# Substitutions in a minibinder against a Fido domain-containing protein

The target is a Fido domain-containing protein from Actinomycetes.

Target sequence: MTEYLDANDVIQIAEITLGGRVGVRDWGLLQSAVARPQASVFGEDAYPTLFDKAAALLHSVSSNHSLVDGNKRTGWASAAVFLHINGHPLKEPLDEDAAEEFVLAVAQSQLSNPEIANRLRLFVA

Starting binder sequence: MTLFEKLKEAFKNATPEEKILYLLLAAAHILGGNGNFSEEYFEEQYEKFFEILRKSPKAYKVAKEFAKEVPIIRKLLEEFEQ

Co-folded model of the target and the binder:
């Protein structure tokens, strides 16, 4: 069974990543972002694979500006934690430059969700 | 069993308090080596994590496994065990 992150989980990840209290600009957008991986269409998962789900989370958190600051870093960290708790840890060593360029492209909505999912597969062990 | 497998299994039946610790373990493991993890903020939160470790032998056991590979978790446990 897939383990999902809720809004408080994402805030905790953000606080750890950013080193302090994190401002939430729009609670509705944050709730929407954490709900997106579980979205259903006619009783079927809108994001069927674990990587489709992680991609939805990464894109929504990094691009929808639910947080006052740190949306890109929080989006990446949240997707990475989501994959990790579901059995897909990041590669060691991580190509950090590639990850940064990838997250920027996601945040600017330059990639479709399937493209994000396929690219995420390249970062996990 | 790998660390990620142990964490996934621990999450399955975790209480809300245990999940707080387990998310920390995951974040420290994934983010701790590259400056995307604030050690100072984490240390300020030690008492919160100590309460969870005291109340849950299961959570303590999982944290001990992470301490083998994750220096910041090792430091947490060294402080807890004093």
């Amino acid at each position: 069974m897939t383990e999902y992150l809720d809004a408080n989980d994402v805030i905790q990840i953000a606080e750890i990543t950013l080193g302090g209290r994190v401002g939430v600009r729009d609670w509705g957008l944050l709730q929407s972002a954490v709900a997106r991986p579980q979205a259903s269409v006619f009783g079927e998962d809108a994001y069927p694979t674990l990587f489709d789900k992680a991609a939805a989370l990464l894109h929504s958190v990094s691009s929808n500006h639910s947080l006052v600051d740190g949306n890109k870093r929080t989006g990446w960290a949240s997707a990475a934690v989501f994959l990790h708790i579901n059995g897909h840890p990041l590669k060691e060593p991580l190509d950090e430059d590639a990850a940064e360029e990838f997250v920027l492209a996601v945040a600017q909505s330059q990639l479709s969700n399937p493209e994000i999912a396929n690219r995420l597969r390249l970062f996990v062990a | 069993m790998t660390l990620f497998e142990k964490l996934k299994e621990a999450f399955k039946n975790a209480t809300p308090e245990e999940k707080i610790l387990y998310l920390l373990l995951a974040a420290a493991h994934i983010l701790g080596g590259n400056g995307n993890f604030s050690e100072e903020y984490f240390e300020e939160q030690y008492e919160k994590f100590f309460e969870i470790l005291r109340k849950s032998p299961k959570a303590y056991k999982v944290a001990k496994e992470f301490a083998k590979e994750v220096p910041i978790i090792r430091k947490l446990l060294e402080e807890f065990e004093q």

All structures and effects on binding described here are computed estimates, not measurements.

## Trial 1: Leu31 to Phe

Changing binder Leu31 to Phe improves predicted binding. In helix 2, leucine rests against target Ala77, while phenylalanine also reaches Ala80. The larger ring probably fills space left by these small side chains. This variant becomes the template, the best design so far and the basis for further substitutions.

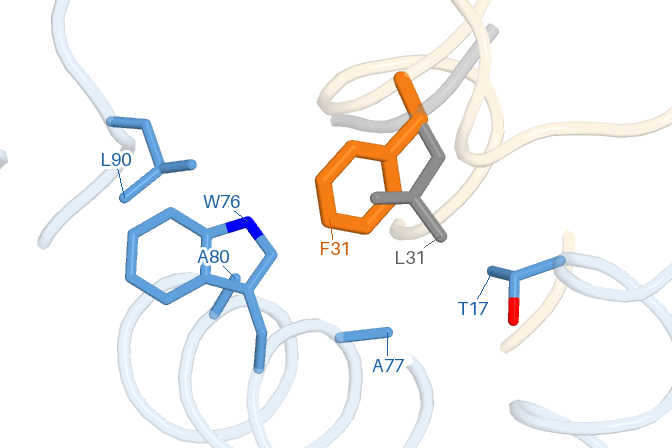
Leu31 to Phe, with the old side chain gray, the new one orange, and target residues including Trp76, Ala77 and Ala80 blue. These views use one predicted model apiece and draw its polar contacts as dashes; only those that persist from model to model count as bonds in the text.

## Trial 2: Phe37 to Val

With Val in place of binder Phe37, computed binding goes down. Both loop residues touch target Ile16, but the smaller valine may cover it less fully. Elsewhere, binder His29 loses its hydrogen bond to target His84. The template keeps Phe37.

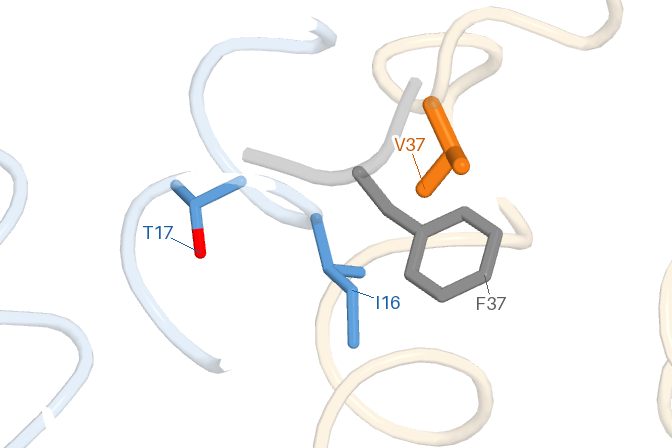
Phe37 to Val beside target Ile16 and Thr17.

## Trial 3: Leu23 to Asn

The binder's Leu23 to Asn substitution comes out behind in the prediction. This helix 2 leucine lies against target Asp9 and Gln12; asparagine hydrogen-bonds to Asp9 but loses Gln12. The bond apparently does not repay the lost nonpolar packing, and Leu23 stays.

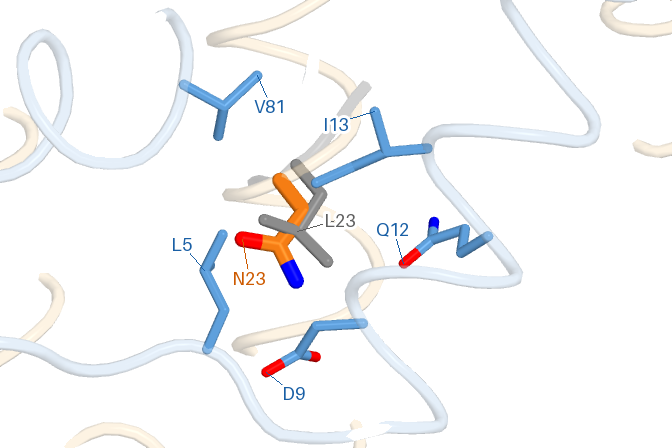
Leu23 to Asn near target Asp9 and Gln12.

## Trial 4: Phe4 to Gln

Computed binding goes up when binder Phe4 becomes Gln. Both helix 1 residues contact target His84, Gly87 and Pro89, so these contacts do not explain the gain. Nearby, binder Lys8 trades packing against target Asn86 for a hydrogen bond to the Met1 backbone, which may contribute. Gln4 enters the template.

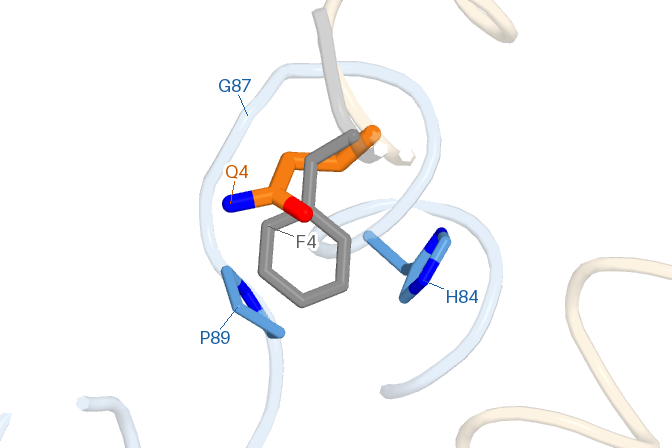
Phe4 to Gln beside target His84, Gly87 and Pro89.

## Trial 5: Lys8 to Gln and His29 to Leu

Changing binder Lys8 to Gln and His29 to Leu leaves predicted binding about the same. Position 8 shifts from target Met1 and Glu3 to Ile85 and Asn86. Leu29 still touches target His84 but cannot hydrogen-bond to it. New hydrogen bonds elsewhere, including one from binder Gln4 to that histidine's backbone, may compensate. Neither substitution is kept.

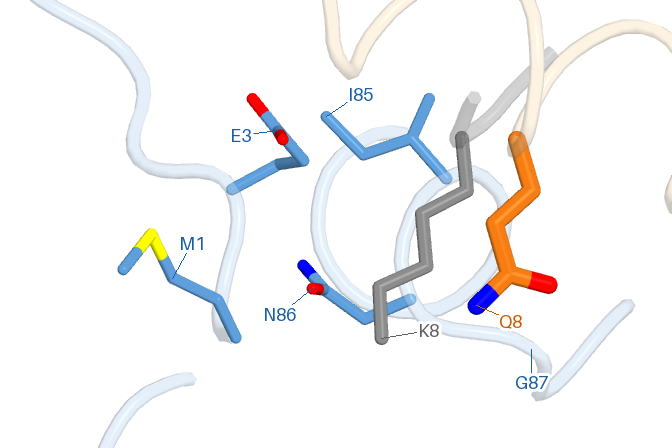
Lys8 to Gln among target Met1, Glu3, Ile85 and Asn86.

## Trial 6: Lys19 to Arg and Leu24 to Ala

Together, Lys19 to Arg and Leu24 to Ala in binder helix 2 come out ahead in the prediction. Lysine forms salt bridges with target Asp6 and Asp9. Arginine keeps the Asp9 bridge, packs against that residue and hydrogen-bonds to the target's Tyr4 backbone, as its broad guanidinium group allows. Ala24 largely withdraws from target Ile16, which binder Ala27 now contacts. Both substitutions join the template, though their contributions cannot be separated.

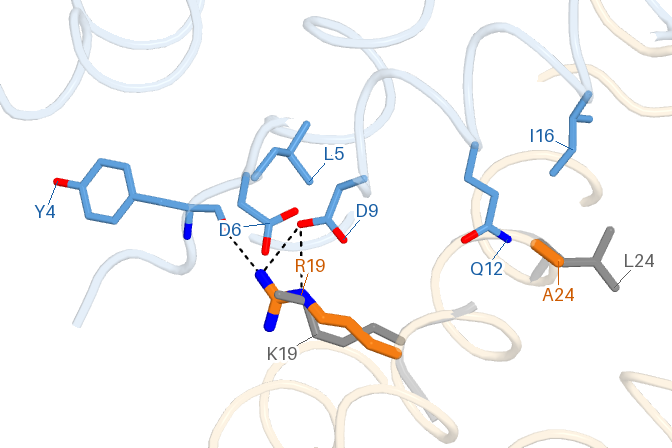
Lys19 to Arg and Leu24 to Ala with target Tyr4, Asp6, Asp9 and Ile16.

## Trial 7: Gln4 to Lys, Ile30 to Leu and Phe31 to Lys

Predicted binding is greatly reduced by changing binder Gln4 to Lys, Ile30 to Leu and Phe31 to Lys. Positions 4 and 30 both lose target His84. The template's Phe31 lies against target Trp76, Ala77 and Ala80, whereas Lys31 finds no stable partner. A charge at this nonpolar patch is a plausible cause, although it is not tested alone. The template stands.

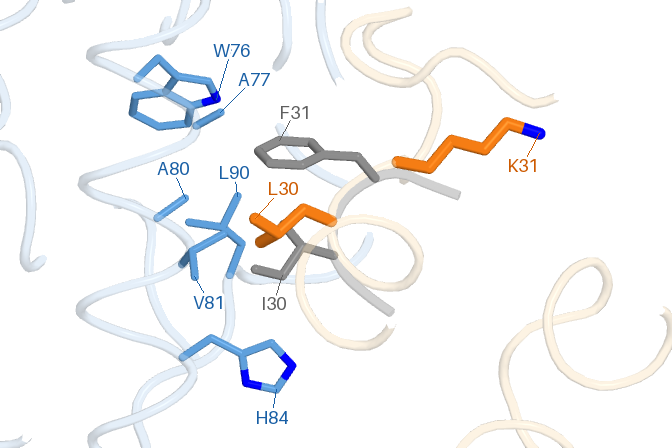
Ile30 to Leu and Phe31 to Lys near target Trp76, Ala77, Ala80 and His84.

## Trial 8: Ala24 to Ser and Gly35 to Trp

Computed binding falls when binder Ala24 becomes Ser and Gly35 becomes Trp. Ser24 gains a hydrogen bond to target Gln12, while binder Ile20 loses its own. Trp35 keeps the loop's backbone bond to target Arg73 and adds packing there. Serine may compete for Gln12, or the loop may need glycine's flexibility. Both are dropped.

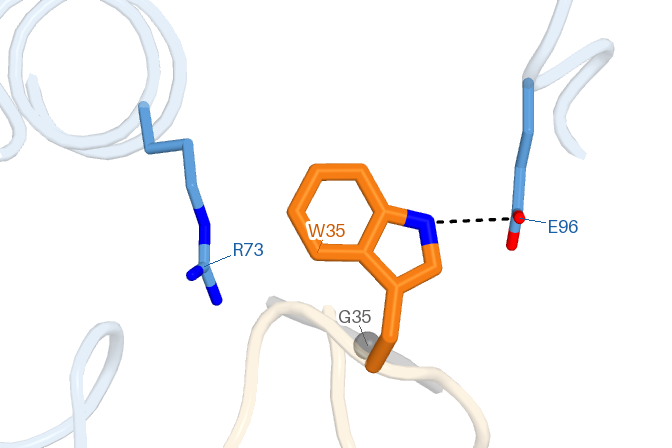
Gly35 to Trp with target Arg73 and Glu96.

## Trial 9: His29 to Arg

Replacing binder His29 with Arg makes little difference to computed binding. Histidine packs against target His84 and hydrogen-bonds to it; arginine instead forms a salt bridge with target Glu92. The exchange appears roughly even, and His29 remains.

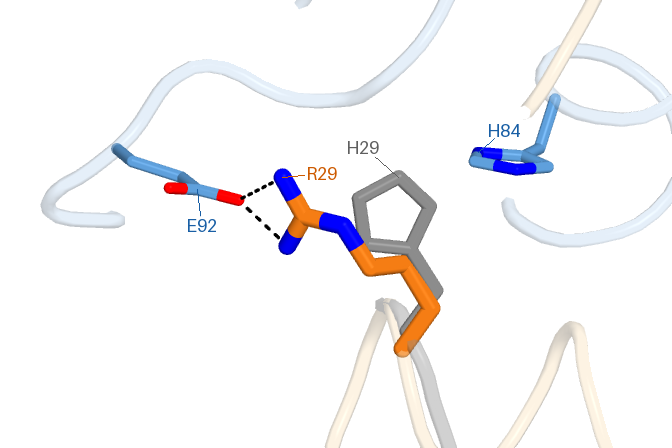
His29 to Arg with target His84 and Glu92.

## Trial 10: Phe11 to Leu, Lys12 to Ala and Phe49 to Tyr

Predicted binding is improved by changing binder Phe11 to Leu, Lys12 to Ala and Phe49 to Tyr. In helix 1, Leu11 preserves contact with target Glu3 and Ile85, and the Ala12 backbone hydrogen-bonds to Glu3, which lysine only grazes. In helix 3, Tyr49 brushes target Ile16, where phenylalanine has no lasting contact. Smaller side chains may let helix 1 settle differently, but no single substitution can be credited. All three enter the template.

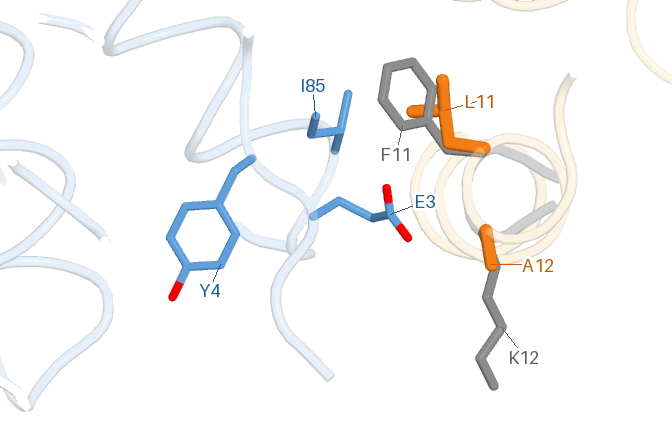
Phe11 to Leu and Lys12 to Ala near target Glu3, Tyr4 and Ile85.

## Trial 11: Ile30 to Arg

Binder Ile30 to Arg comes out behind in the prediction. Isoleucine nestles among target Ala80, Val81, His84 and Leu90. Arginine retains only Leu90 and forms a salt bridge with target Glu92, apparently a poor exchange for filling a largely hydrophobic site. Ile30 stays.

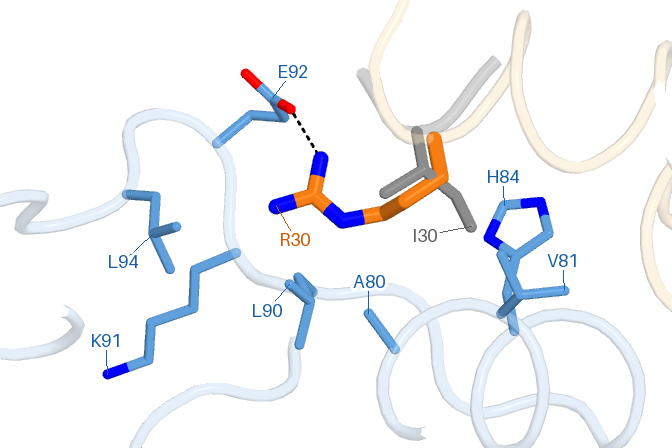
Ile30 to Arg among target Ala80, Val81, His84, Leu90 and Glu92.

## Trial 12: Leu23 to Phe and Phe37 to Asp

Pairing Leu23 to Phe with Phe37 to Asp in the binder reduces predicted binding. Phe23 extends beyond target Asp9 to Leu5, Ile13, Val81 and Ile85, but Asp37 gives up target Ile16 and only skims Gly19. Losing the ring at 37 may outweigh the added packing, consistent with trial 2, though crowding at 23 is also possible. Neither is retained.

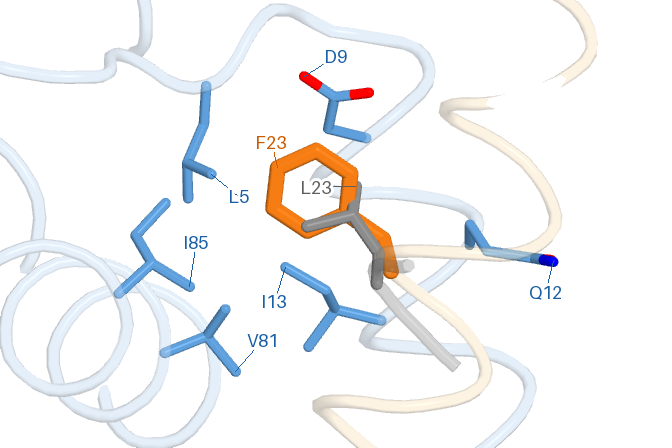
Leu23 to Phe among target Leu5, Asp9, Ile13, Val81 and Ile85.

## Trial 13: Ala12 to Tyr

With binder Ala12 changed to Tyr, predicted binding is essentially unchanged. The backbone hydrogen bond to target Glu3 gives way to a glancing contact, suggesting that this bond is not decisive. The template keeps Ala12.

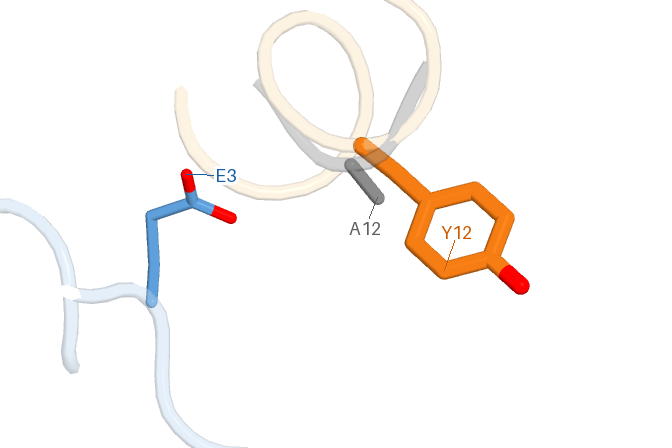
Ala12 to Tyr beside target Glu3.

## Trial 14: Arg19 to Asn and Ser38 to Trp

Computed binding drops sharply when binder Arg19 becomes Asn and Ser38 becomes Trp. Asn19 hydrogen-bonds to target Asp9 but loses the salt bridge, the packing and the bond to target Tyr4. In the loop, Trp38 keeps the backbone pairing with target Ile16 and adds contacts with Thr17, Leu18 and Gly19. The lost arginine interactions may be responsible, though tryptophan's bulk could also interfere. Both are discarded.

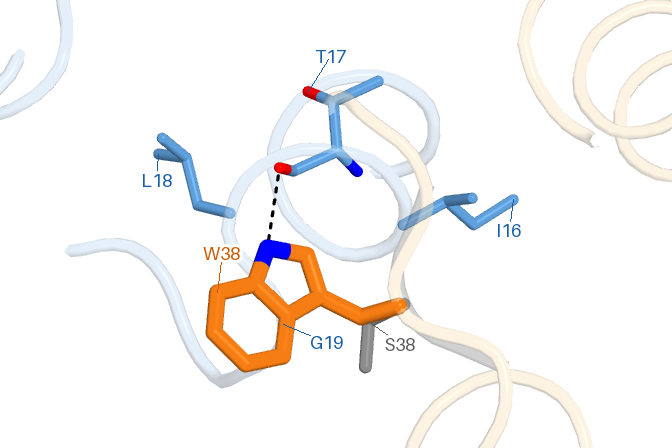
Ser38 to Trp alongside target Ile16, Thr17, Leu18 and Gly19.

## Trial 15: Tyr41 to Phe

Tyr41 to Phe, in binder helix 3, comes out about level in the prediction. Either ring covers target Glu15, Ile16, Gly19 and Gly20. Only tyrosine hydrogen-bonds to Glu15, so its hydroxyl seems dispensable. Tyr41 remains.

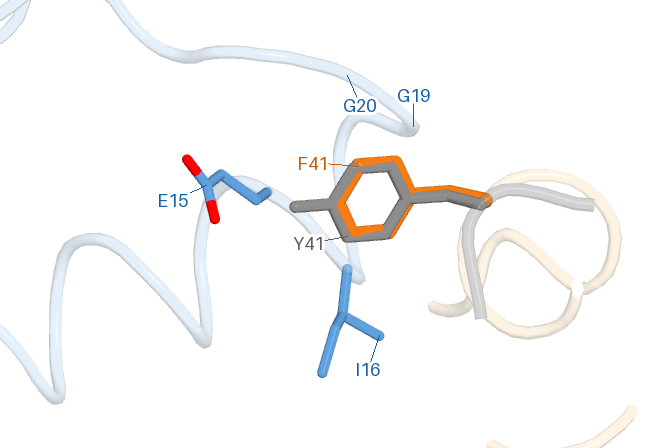
Tyr41 to Phe with target Glu15, Ile16, Gly19 and Gly20.

## Trial 16: Lys8 to Phe

Computed binding holds roughly steady when binder Lys8 becomes Phe. A hydrogen bond to the target's Met1 backbone is replaced by packing against Met1, Glu3 and Asn86. The position seems to accept varied chemistry, and Lys8 stays.

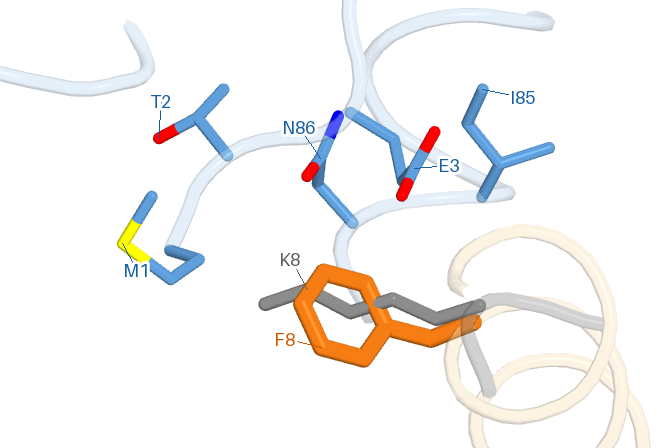
Lys8 to Phe near target Met1, Glu3 and Asn86.

## Trial 17: Phe31 to His and Asn36 to Ile

Changing binder Phe31 to His and Asn36 to Ile lowers predicted binding. His31 loses the hold on target Trp76, Ala77 and Ala80, while loop position 36 makes only marginal contact either way. The more polar ring at 31 is the likelier cause, in keeping with trials 1 and 7. Neither substitution is adopted.

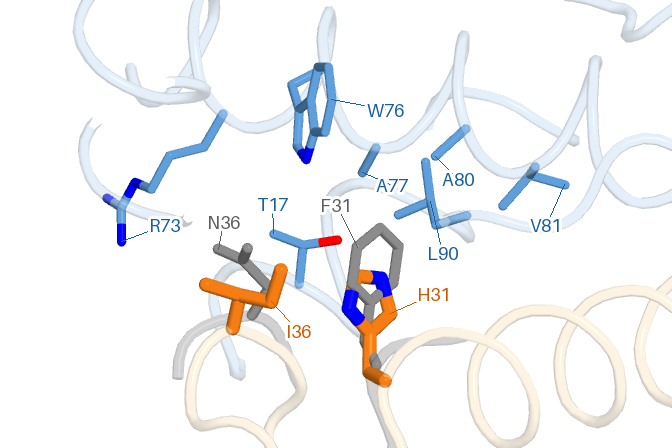
Phe31 to His and Asn36 to Ile near target Thr17, Trp76, Ala77 and Ala80.

## The final design and what the target wants

The best design is the template from trial 10, which comes out far ahead of the start in the prediction and has a confidently modelled interface. It carries Phe4 to Gln, Phe11 to Leu, Lys12 to Ala, Lys19 to Arg, Leu24 to Ala, Leu31 to Phe and Phe49 to Tyr.

Final binder sequence: MTLQEKLKEALANATPEERILYLALAAAHIFGGNGNFSEEYFEEQYEKYFEILRKSPKAYKVAKEFAKEVPIIRKLLEEFEQ

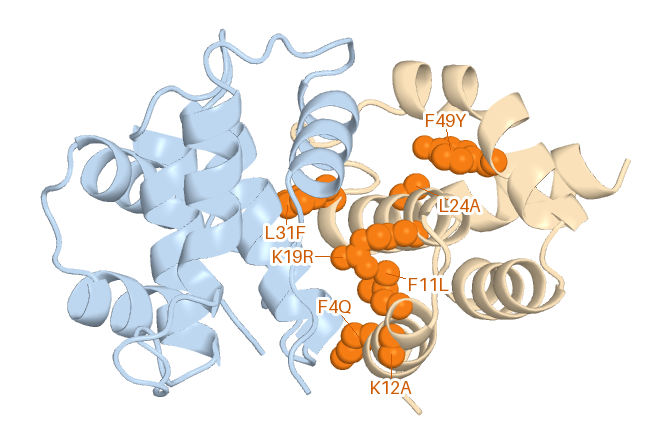
The final complex, with the target pale blue, the binder pale orange, and side chains that differ from the start as orange spheres.

The predictions favor a hydrophobic anchor on binder helix 2: Ile30 against target Ala80, Val81, His84 and Leu90, and Phe31 against target Trp76, Ala77 and Ala80. Around target Ile16, they favor Phe at binder position 37 and accept Tyr or Phe at 41. Near target Asp9, they favor binder Leu23 and, judging from paired substitutions, Arg19. At the binder's position 4, Gln is preferred to Phe, while 8, 12 and 29 appear tolerant.

The predictions argue against charged or polar side chains at binder positions 30 and 31, small ones at 37, and probably a short neutral one at 19. Variants with tryptophan at loop positions 35 or 38 also fall behind despite added contacts, so touching more of the target does not by itself improve predicted binding.